# Design review: a minibinder against bacterial DinB

The target is DinB, a putative damage-inducible protein from bacteria. Its binding site is mostly helical and faces the strands of a 94-residue minibinder.

Target sequence: MPPTPTAADLFVARYRQMAGYNGWANRRLYGAAAGLAEDQYRAERGAFFGSVHGTLNHLLVTDRIWMRRLTGAGEAPSRLDTILFETLAALTPAREAEDTRLLAFIMGLGEADLVAPLAYANTAGQLFEQPLATVLDHLFNHQTHHRGQVHCLISGFLGKGAAPSLDLIQYQRETGLAAAA

Starting binder: GVQVFVFKYDDEAYEKAREVVREAIKNYPEEDREAILDALEELIEKAEDKVEKNESGVHRIEVNENFTMTLTVGVFVRPGYPKRVGVVIMLRRR

The two are predicted to dock like this:
């Protein structure tokens, strides 16, 4: 029988799972977004960052900011509403590159890294310190929050079922984290 | 579609990569399997070079008319901590 995973094993595996899920969810969401007409992609519908266009750019912006804080490297925009890429076609490979960069970063982490403090300054210059794991919790929660907004907008434009499920349980079943009984 | 293979970099990572990729493509046509495994060996060599040089980066191979493969290596060095390395390989059907 395979050994029972320790609590530490499960703790580390949680973040690896969330990084893998993040990439999987973005690929599905961007695939659905590609079905939007240009005016739908840009339409202001009252989302926190306006439109599908604005929200997808915001998600990349915030990930670049956090990755800069996490790694000390990379470009970080100065404003949360920066438009990094005007078209979905240009944004898509940039999203994939950031997702794989984040996944590679997390795959290298052990328990000691996750519990160690990360110090950073917010955009106002205020200093904070918190366990690295809690920063990753925020990053993935933030992605899910805004992906939900985008998924809703796409469903509104293209109809129920046009955007595929982003449920974590589906990812778990597809990747073998859940086994058929 | 896209298949994603992830590895913590350790003494067994490359053999794990070979095993996992070979299993994932076992039902592909023989010529595709051969091309993908050859590309995997090139990606492994590139990963070794990047890790040795402490370089994060991305390398893409056009495997054949049906597939591309991408290697992403993350190398992270912090004072007072061991070097951390993660590897992501993506196999994409064109």
């Amino acid at each position: 029988m395979p050994p029972t995973p320790t609590a530490a094993d499960l703790f580390v595996a949680r973040y690896r799972q969330m990084a893998g899920y993040n990439g999987w969810a973005n690929r599905r969401l961007y695939g659905a977004a590609a079905g939007l007409a240009e005016d739908q992609y840009r339409a202001e519908r009252g989302a926190f960052f306006g439109s599908v266009h604005g929200t997808l750019n915001h998600l990349l912006v915030t990930d670049r900011i956090w990755m800069r804080r996490l790694t000390g490297a990379g470009e970080a925009p100065s404003r949360l509403d920066t438009i990094l890429f005007e078209t979905l076609a240009a944004l898509t490979p940039a999203r994939e590159a950031e997702d794989t960069r984040l996944l590679a970063f997390i795959m290298g982490l052990g328990e000691a890294d996750l519990v160690a403090p990360l110090a950073y300054a917010n955009t106002a210059g205020q200093l904070f310190e918190q366990p690295l794991a809690t920063v990753l919790d925020h990053l993935f929660n933030h992605q899910t929050h805004h992906r939900g907004q985008v998924h809703c907008l796409i469903s509104g434009f293209l109809g129920k079922g046009a955007a595929p499920s982003l449920d974590l349980i589906q990812y778990q079943r597809e990747t073998g984290l859940a086994a058929a009984a | 579609g896209v298949q994603v293979f992830v590895f913590k970099y350790d003494d067994e990572a490359y053999e794990k990569a070979r095993e996992v990729v070979r299993e994932a493509i076992k039902n592909y046509p023989e010529e595709d399997r051969e091309a993908i495994l050859d590309a995997l060996e090139e990606l492994i060599e590139k990963a070794e070079d990047k890790v040795e040089k402490n370089e994060s980066g991305v390398h893409r191979i056009e495997v054949n008319e049906n597939f591309t493969m991408t290697l992403t290596v993350g190398v992270f060095v912090r004072p007072g901590y061991p070097k951390r390395v993660g590897v992501v390989i993506m196999l994409r059907r064109r």

The site centers on target residues E96 to G108, with R16, R27, T71 and D113 around them. In the starting design, binder residues V6, T72, F76, V88 and M90 rest against this central helix, and V2 meets target R27. Binder R84 and R92 form salt bridges with target D113 and E96, respectively, while binder K8 lies near target R16. All structures and binding effects here are computed predictions, not measurements.

## 1. G86E

The swap G86E is predicted to weaken binding greatly relative to the starting design. This glycine on the binder's strand 4 only grazes target A104, M107 and G108, and the glutamate variant has no reliable bound pose. There is probably too little room beside the helix for a long, charged side chain.

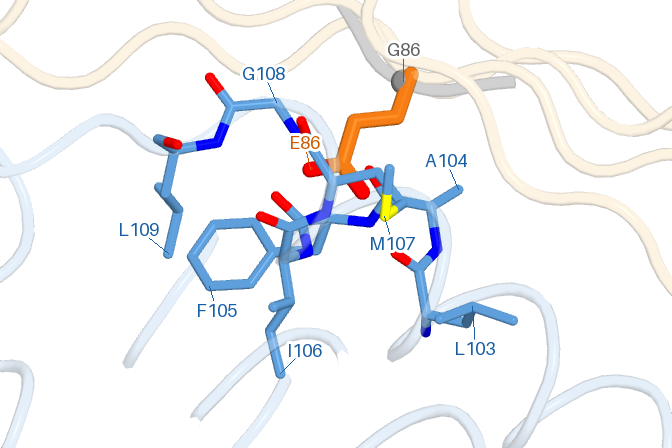
G86E overlaid on the earlier pose near target A104, M107 and G108, with the old residue in gray, the new in orange and target residues in blue. Here and below, any dashes link polar atoms that lie close in one sampled model; the discussion ignores those that don't recur across predictions.

## 2. R78Y

With R78Y, predicted binding weakens sharply. The loop arginine has no stable target contact, yet the tyrosine variant cannot be placed with confidence. Positive charge near target D113 may matter, but the contacts do not establish a cause.

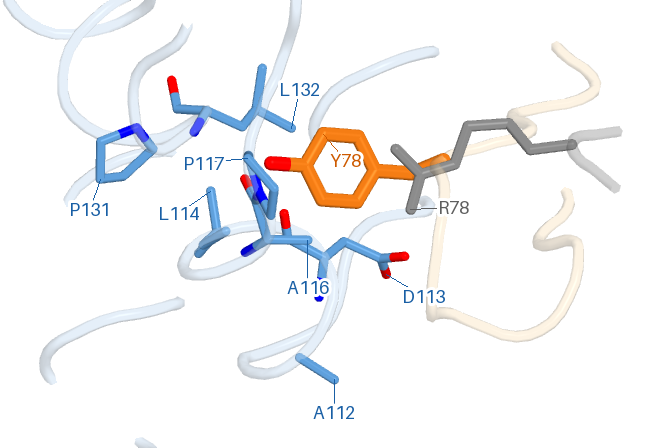
R78Y overlaid on the earlier pose near target D113, P117 and L132.

## 3. F76E

F76E is expected to weaken binding severely. The strand 3 phenylalanine lies against target T71 and F105, whereas glutamate leaves the pose uncertain. An acid plausibly suits neither the aromatic F105 nor the nearby negative charge of target D113.

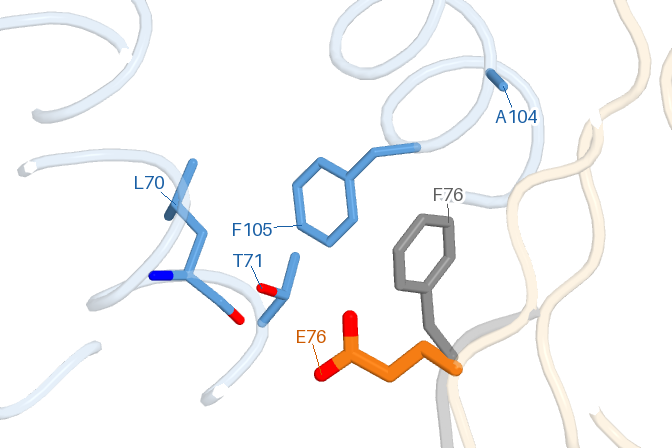
F76E beside target L70, T71, A104 and F105.

## 4. K8F

On strand 1, K8F is predicted to weaken binding markedly. It removes a positive charge close to target R16, but no dependable complex results. Any relief from repulsion may be outweighed by placing a bulky ring in a polar spot.

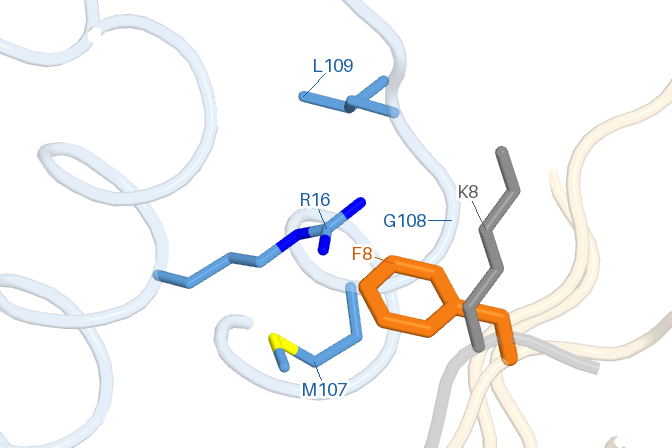
K8F near target R16, M107, G108 and L109.

## 5. Y14P

Y14P is predicted to strengthen binding, and this variant becomes the current lead. Neither residue at this helix 1 position holds a target contact, so the interface does not explain the gain. Proline restricts the backbone and might act through the binder's own shape.

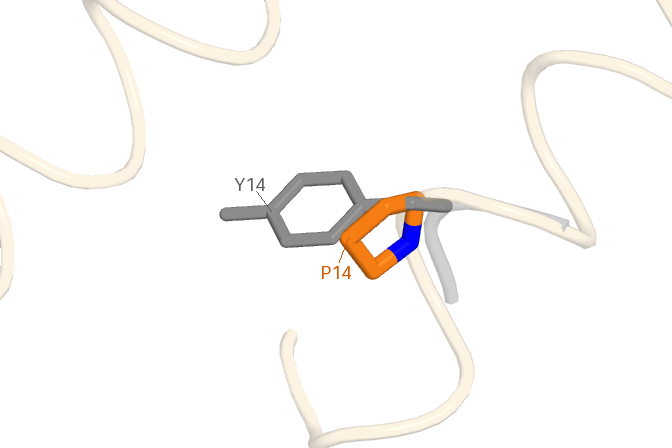
Y14P, with no target residue close enough to show.

## 6. T72L

Compared with the current lead, T72L greatly weakens predicted binding. The strand 3 threonine rests against target T100 and hydrogen bonds to it, while the leucine variant finds no convincing pose. Leucine lacks the hydroxyl and adds bulk, and either change could be responsible.

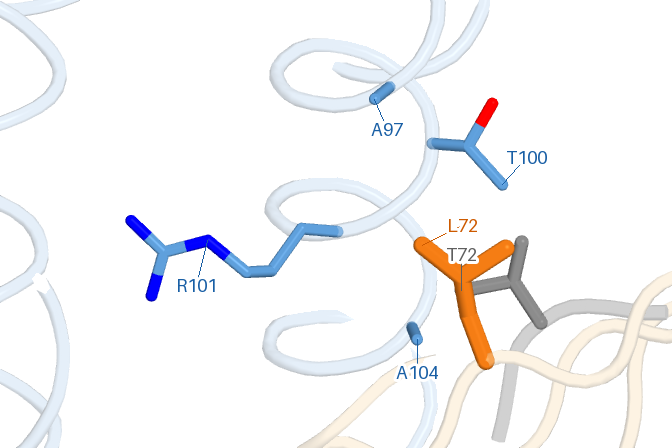
T72L beside target A97, T100, R101 and A104.

## 7. V88I

The swap V88I is predicted to weaken binding substantially. Valine on strand 4 nestles among target T100, L103 and A104, and with isoleucine the binder's placement becomes unreliable. The fit appears too close to accept even an extra carbon.

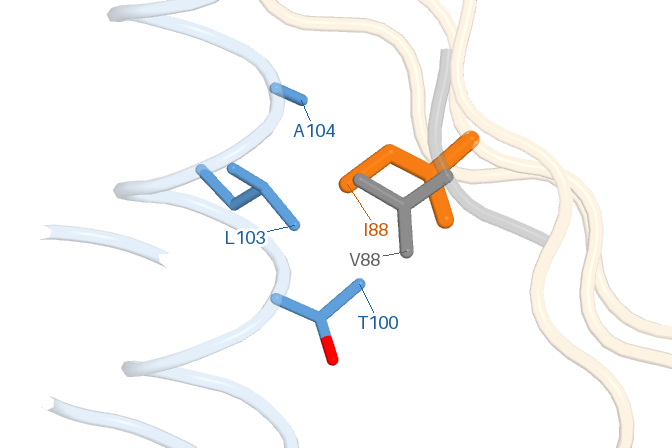
V88I among target T100, L103 and A104.

## 8. R92N

R92N leaves predicted binding about the same and is not kept. The salt bridge from strand 4 to target E96 disappears, and asparagine makes no lasting contact instead. Binder Y81 also loses target A116, and binder M90 loses target E96 and T100. These contacts seem dispensable in this variant.

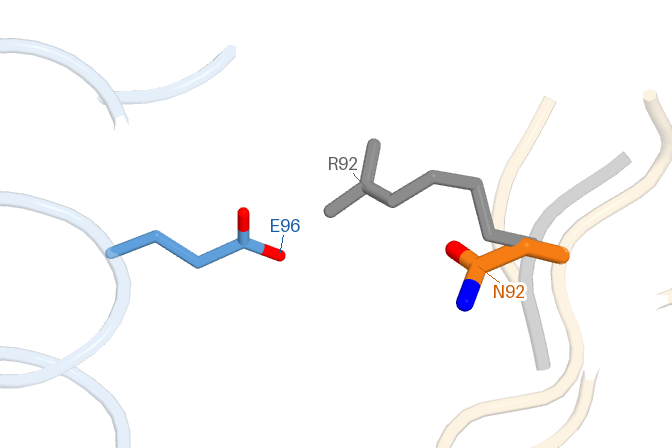
R92N near target E96.

## 9. M69E

Modeled binding weakens greatly with M69E. The strand 3 methionine has no persistent target contact, but the glutamate variant lacks a trustworthy pose. The contacts offer no reason, though a new charge could disturb the binder's fold.

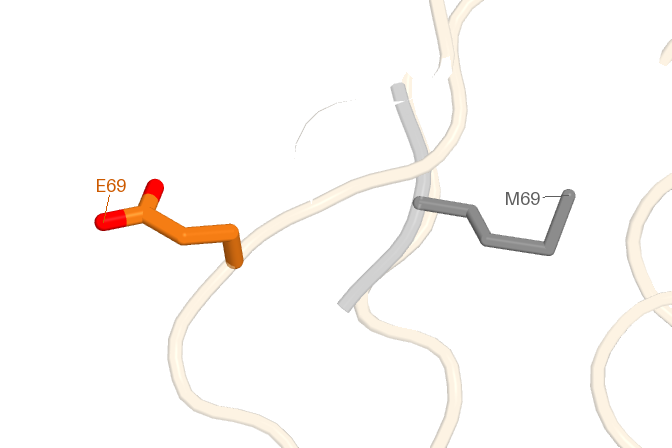
M69E overlaid on the earlier pose, with no target residue close enough to show.

## 10. R92A

R92A is predicted to weaken binding. Alanine gives up the salt bridge to target E96, and binder V2 loses its contact with target R27. Since asparagine drops the same bridge without a clear penalty, the missing charge alone is unlikely to explain this result. A polar side chain may simply suit the position better.

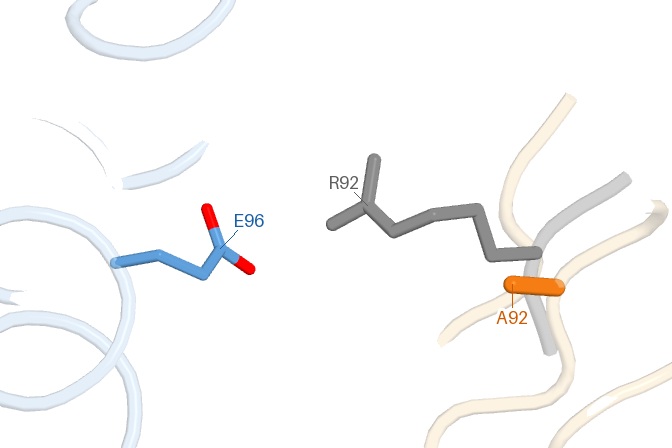
R92A near target E96.

## 11. T72S

T72S weakens binding in the prediction. Serine keeps both the hydrogen bond and the packing with target T100. Elsewhere, binder V58 gains contact with target A97, while binder M90 leaves T100. The hydroxyl is apparently not enough: threonine's methyl group may fill space or steady the strand, as branching near the backbone often does.

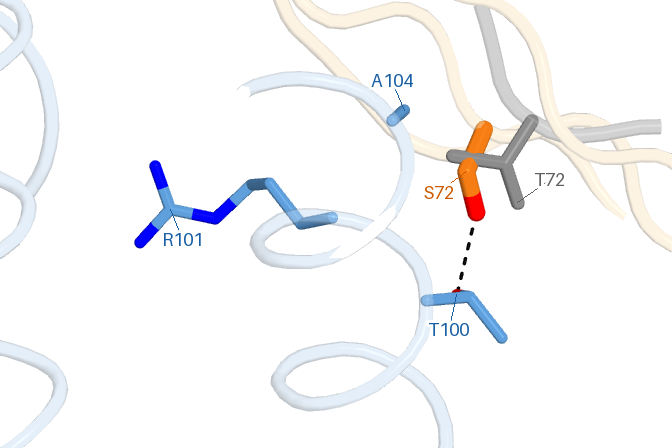
T72S beside target T100, R101 and A104.

## 12. V6A

V6A is predicted to strengthen binding greatly, and it joins Y14P in the current lead. On strand 1, alanine touches the same target residues as valine, L103 and M107. With the partners unchanged, one possible explanation is that the smaller side chain lets the sheet settle more comfortably against the helix.

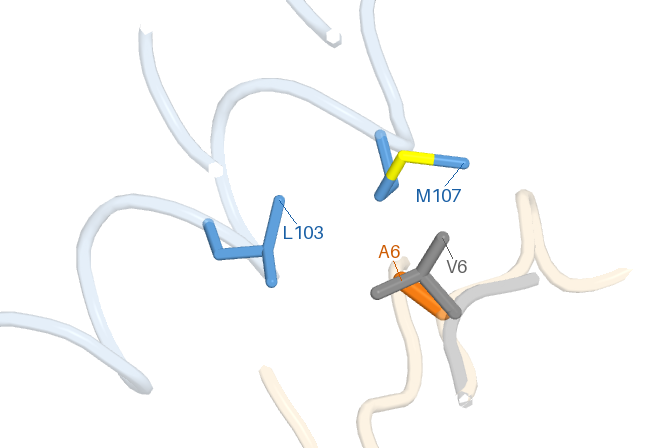
V6A against target L103 and M107.

## 13. F7Y

Predicted binding is essentially unchanged by F7Y, so the current lead keeps phenylalanine. Both rings at this strand 1 position only brush target M107. Binder F76 picks up target R101 and binder M90 loses target T100, with no evident net effect. The added hydroxyl appears to be tolerated.

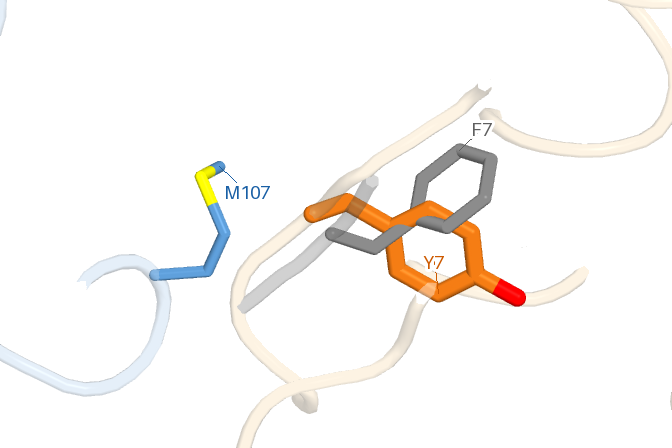
F7Y near target M107.

## 14. P82Y

P82Y makes no appreciable difference to predicted binding and is not carried forward. Neither proline nor tyrosine engages the target consistently from this loop, which fits a position contributing little to the interface.

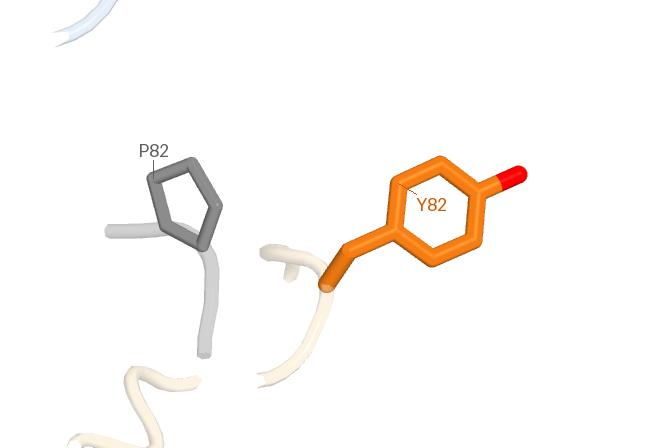
P82Y with the earlier binder overlaid on the new pose and no target residue close enough to show.

## 15. V88L

V88L is expected to weaken binding sharply. Leucine still reaches target T100, L103 and A104, although binder M90 loses T100. That loss also occurs in neutral trials, so it is a poor explanation by itself. Together with V88I, the result suggests that this spot selects for valine's size and shape as well as its nonpolar character.

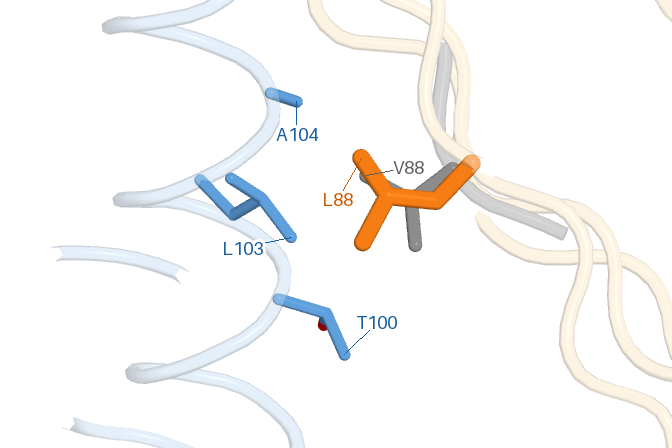
V88L among target T100, L103 and A104.

## 16. F76R

The swap F76R is predicted to strengthen binding and enters the current lead. Arginine gives up phenylalanine's contact with target T71, stays against F105 and adds a salt bridge to D113. Its hydrocarbon stem can pack on a ring while its charged tip reaches an acid. The contrast with F76E, tested in the starting design, suggests that the sign of the charge matters here.

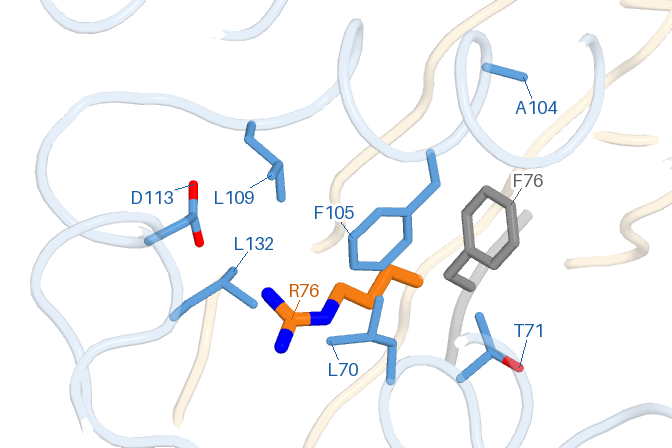
F76R with target residues including T71, F105 and D113.

## 17. F7V

With F7V, computed binding weakens, and the current lead stands. Valine skims target M107 just as phenylalanine does, so the contacts leave the decline unexplained. Because tyrosine is tolerated, an aromatic ring here may support the binder's own structure.

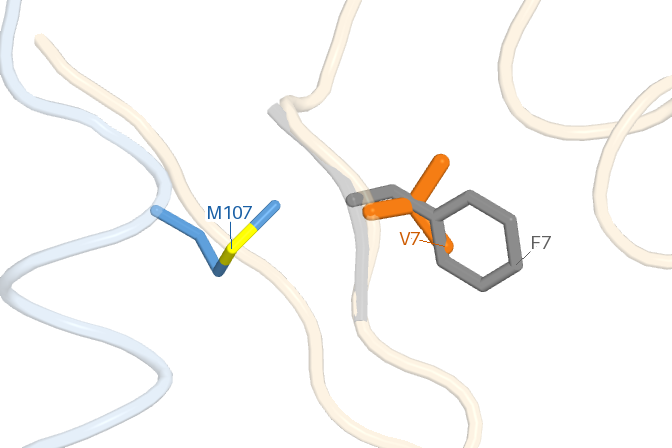
F7V near target M107.

## 18. V85H

V85H is predicted to weaken binding and is set aside. Either residue at this strand 4 position makes only marginal contact with target G108. Binder R84, however, no longer packs against target D113, and binder M90 loses target T100. Histidine may shift the strand and so disturb its neighbors.

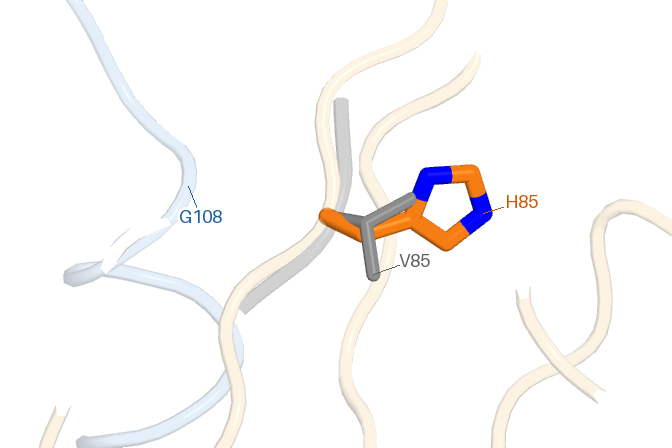
V85H near target G108.

## The final design and what the target favors

The best design is the trial 16 variant, carrying V6A, Y14P and F76R. It is predicted to bind much more strongly than the start, with a confidently modeled interface.

Final binder: GVQVFAFKYDDEAPEKAREVVREAIKNYPEEDREAILDALEELIEKAEDKVEKNESGVHRIEVNENFTMTLTVGVRVRPGYPKRVGVVIMLRRR

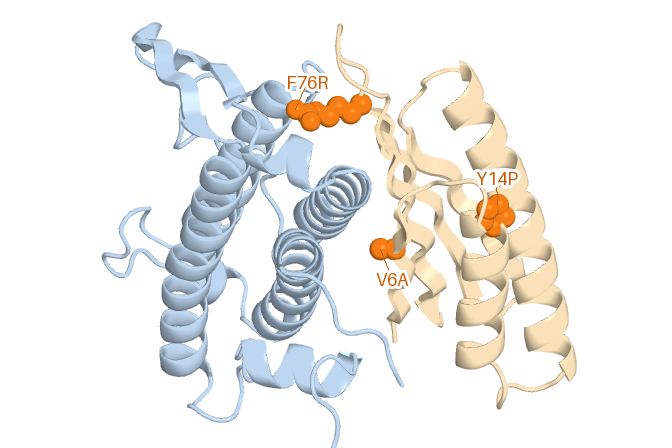
The final complex, with the target in pale blue, the binder in pale orange and side chains that differ from the start as orange spheres.

The predictions favor compact side chains where the binder's sheet meets target T100, L103, A104 and M107: alanine at binder position 6, threonine at 72 and valine at 88. Glycine at 86 is also worth keeping, although only glutamate is tested against it. Extra bulk at 72 or 88 is strongly disfavored, but smaller is not always better, as serine at 72 shows.

Around this center, the favored design pairs arginines with the target's acids. Binder R76 and R84 bridge to target D113, with R76 also lying against target F105. Binder R92 bridges to target E96, where asparagine serves about as well and alanine does not. Binder V2 and M90 add packing against target R27 and the E96 and T100 patch, respectively, though neither is varied.

At positions with little direct contact, the predictions prefer proline at 14, an aromatic ring at 7 and valine at 85. They argue against glutamate at 69, 76 or 86, and against trading binder K8 for phenylalanine or R78 for tyrosine.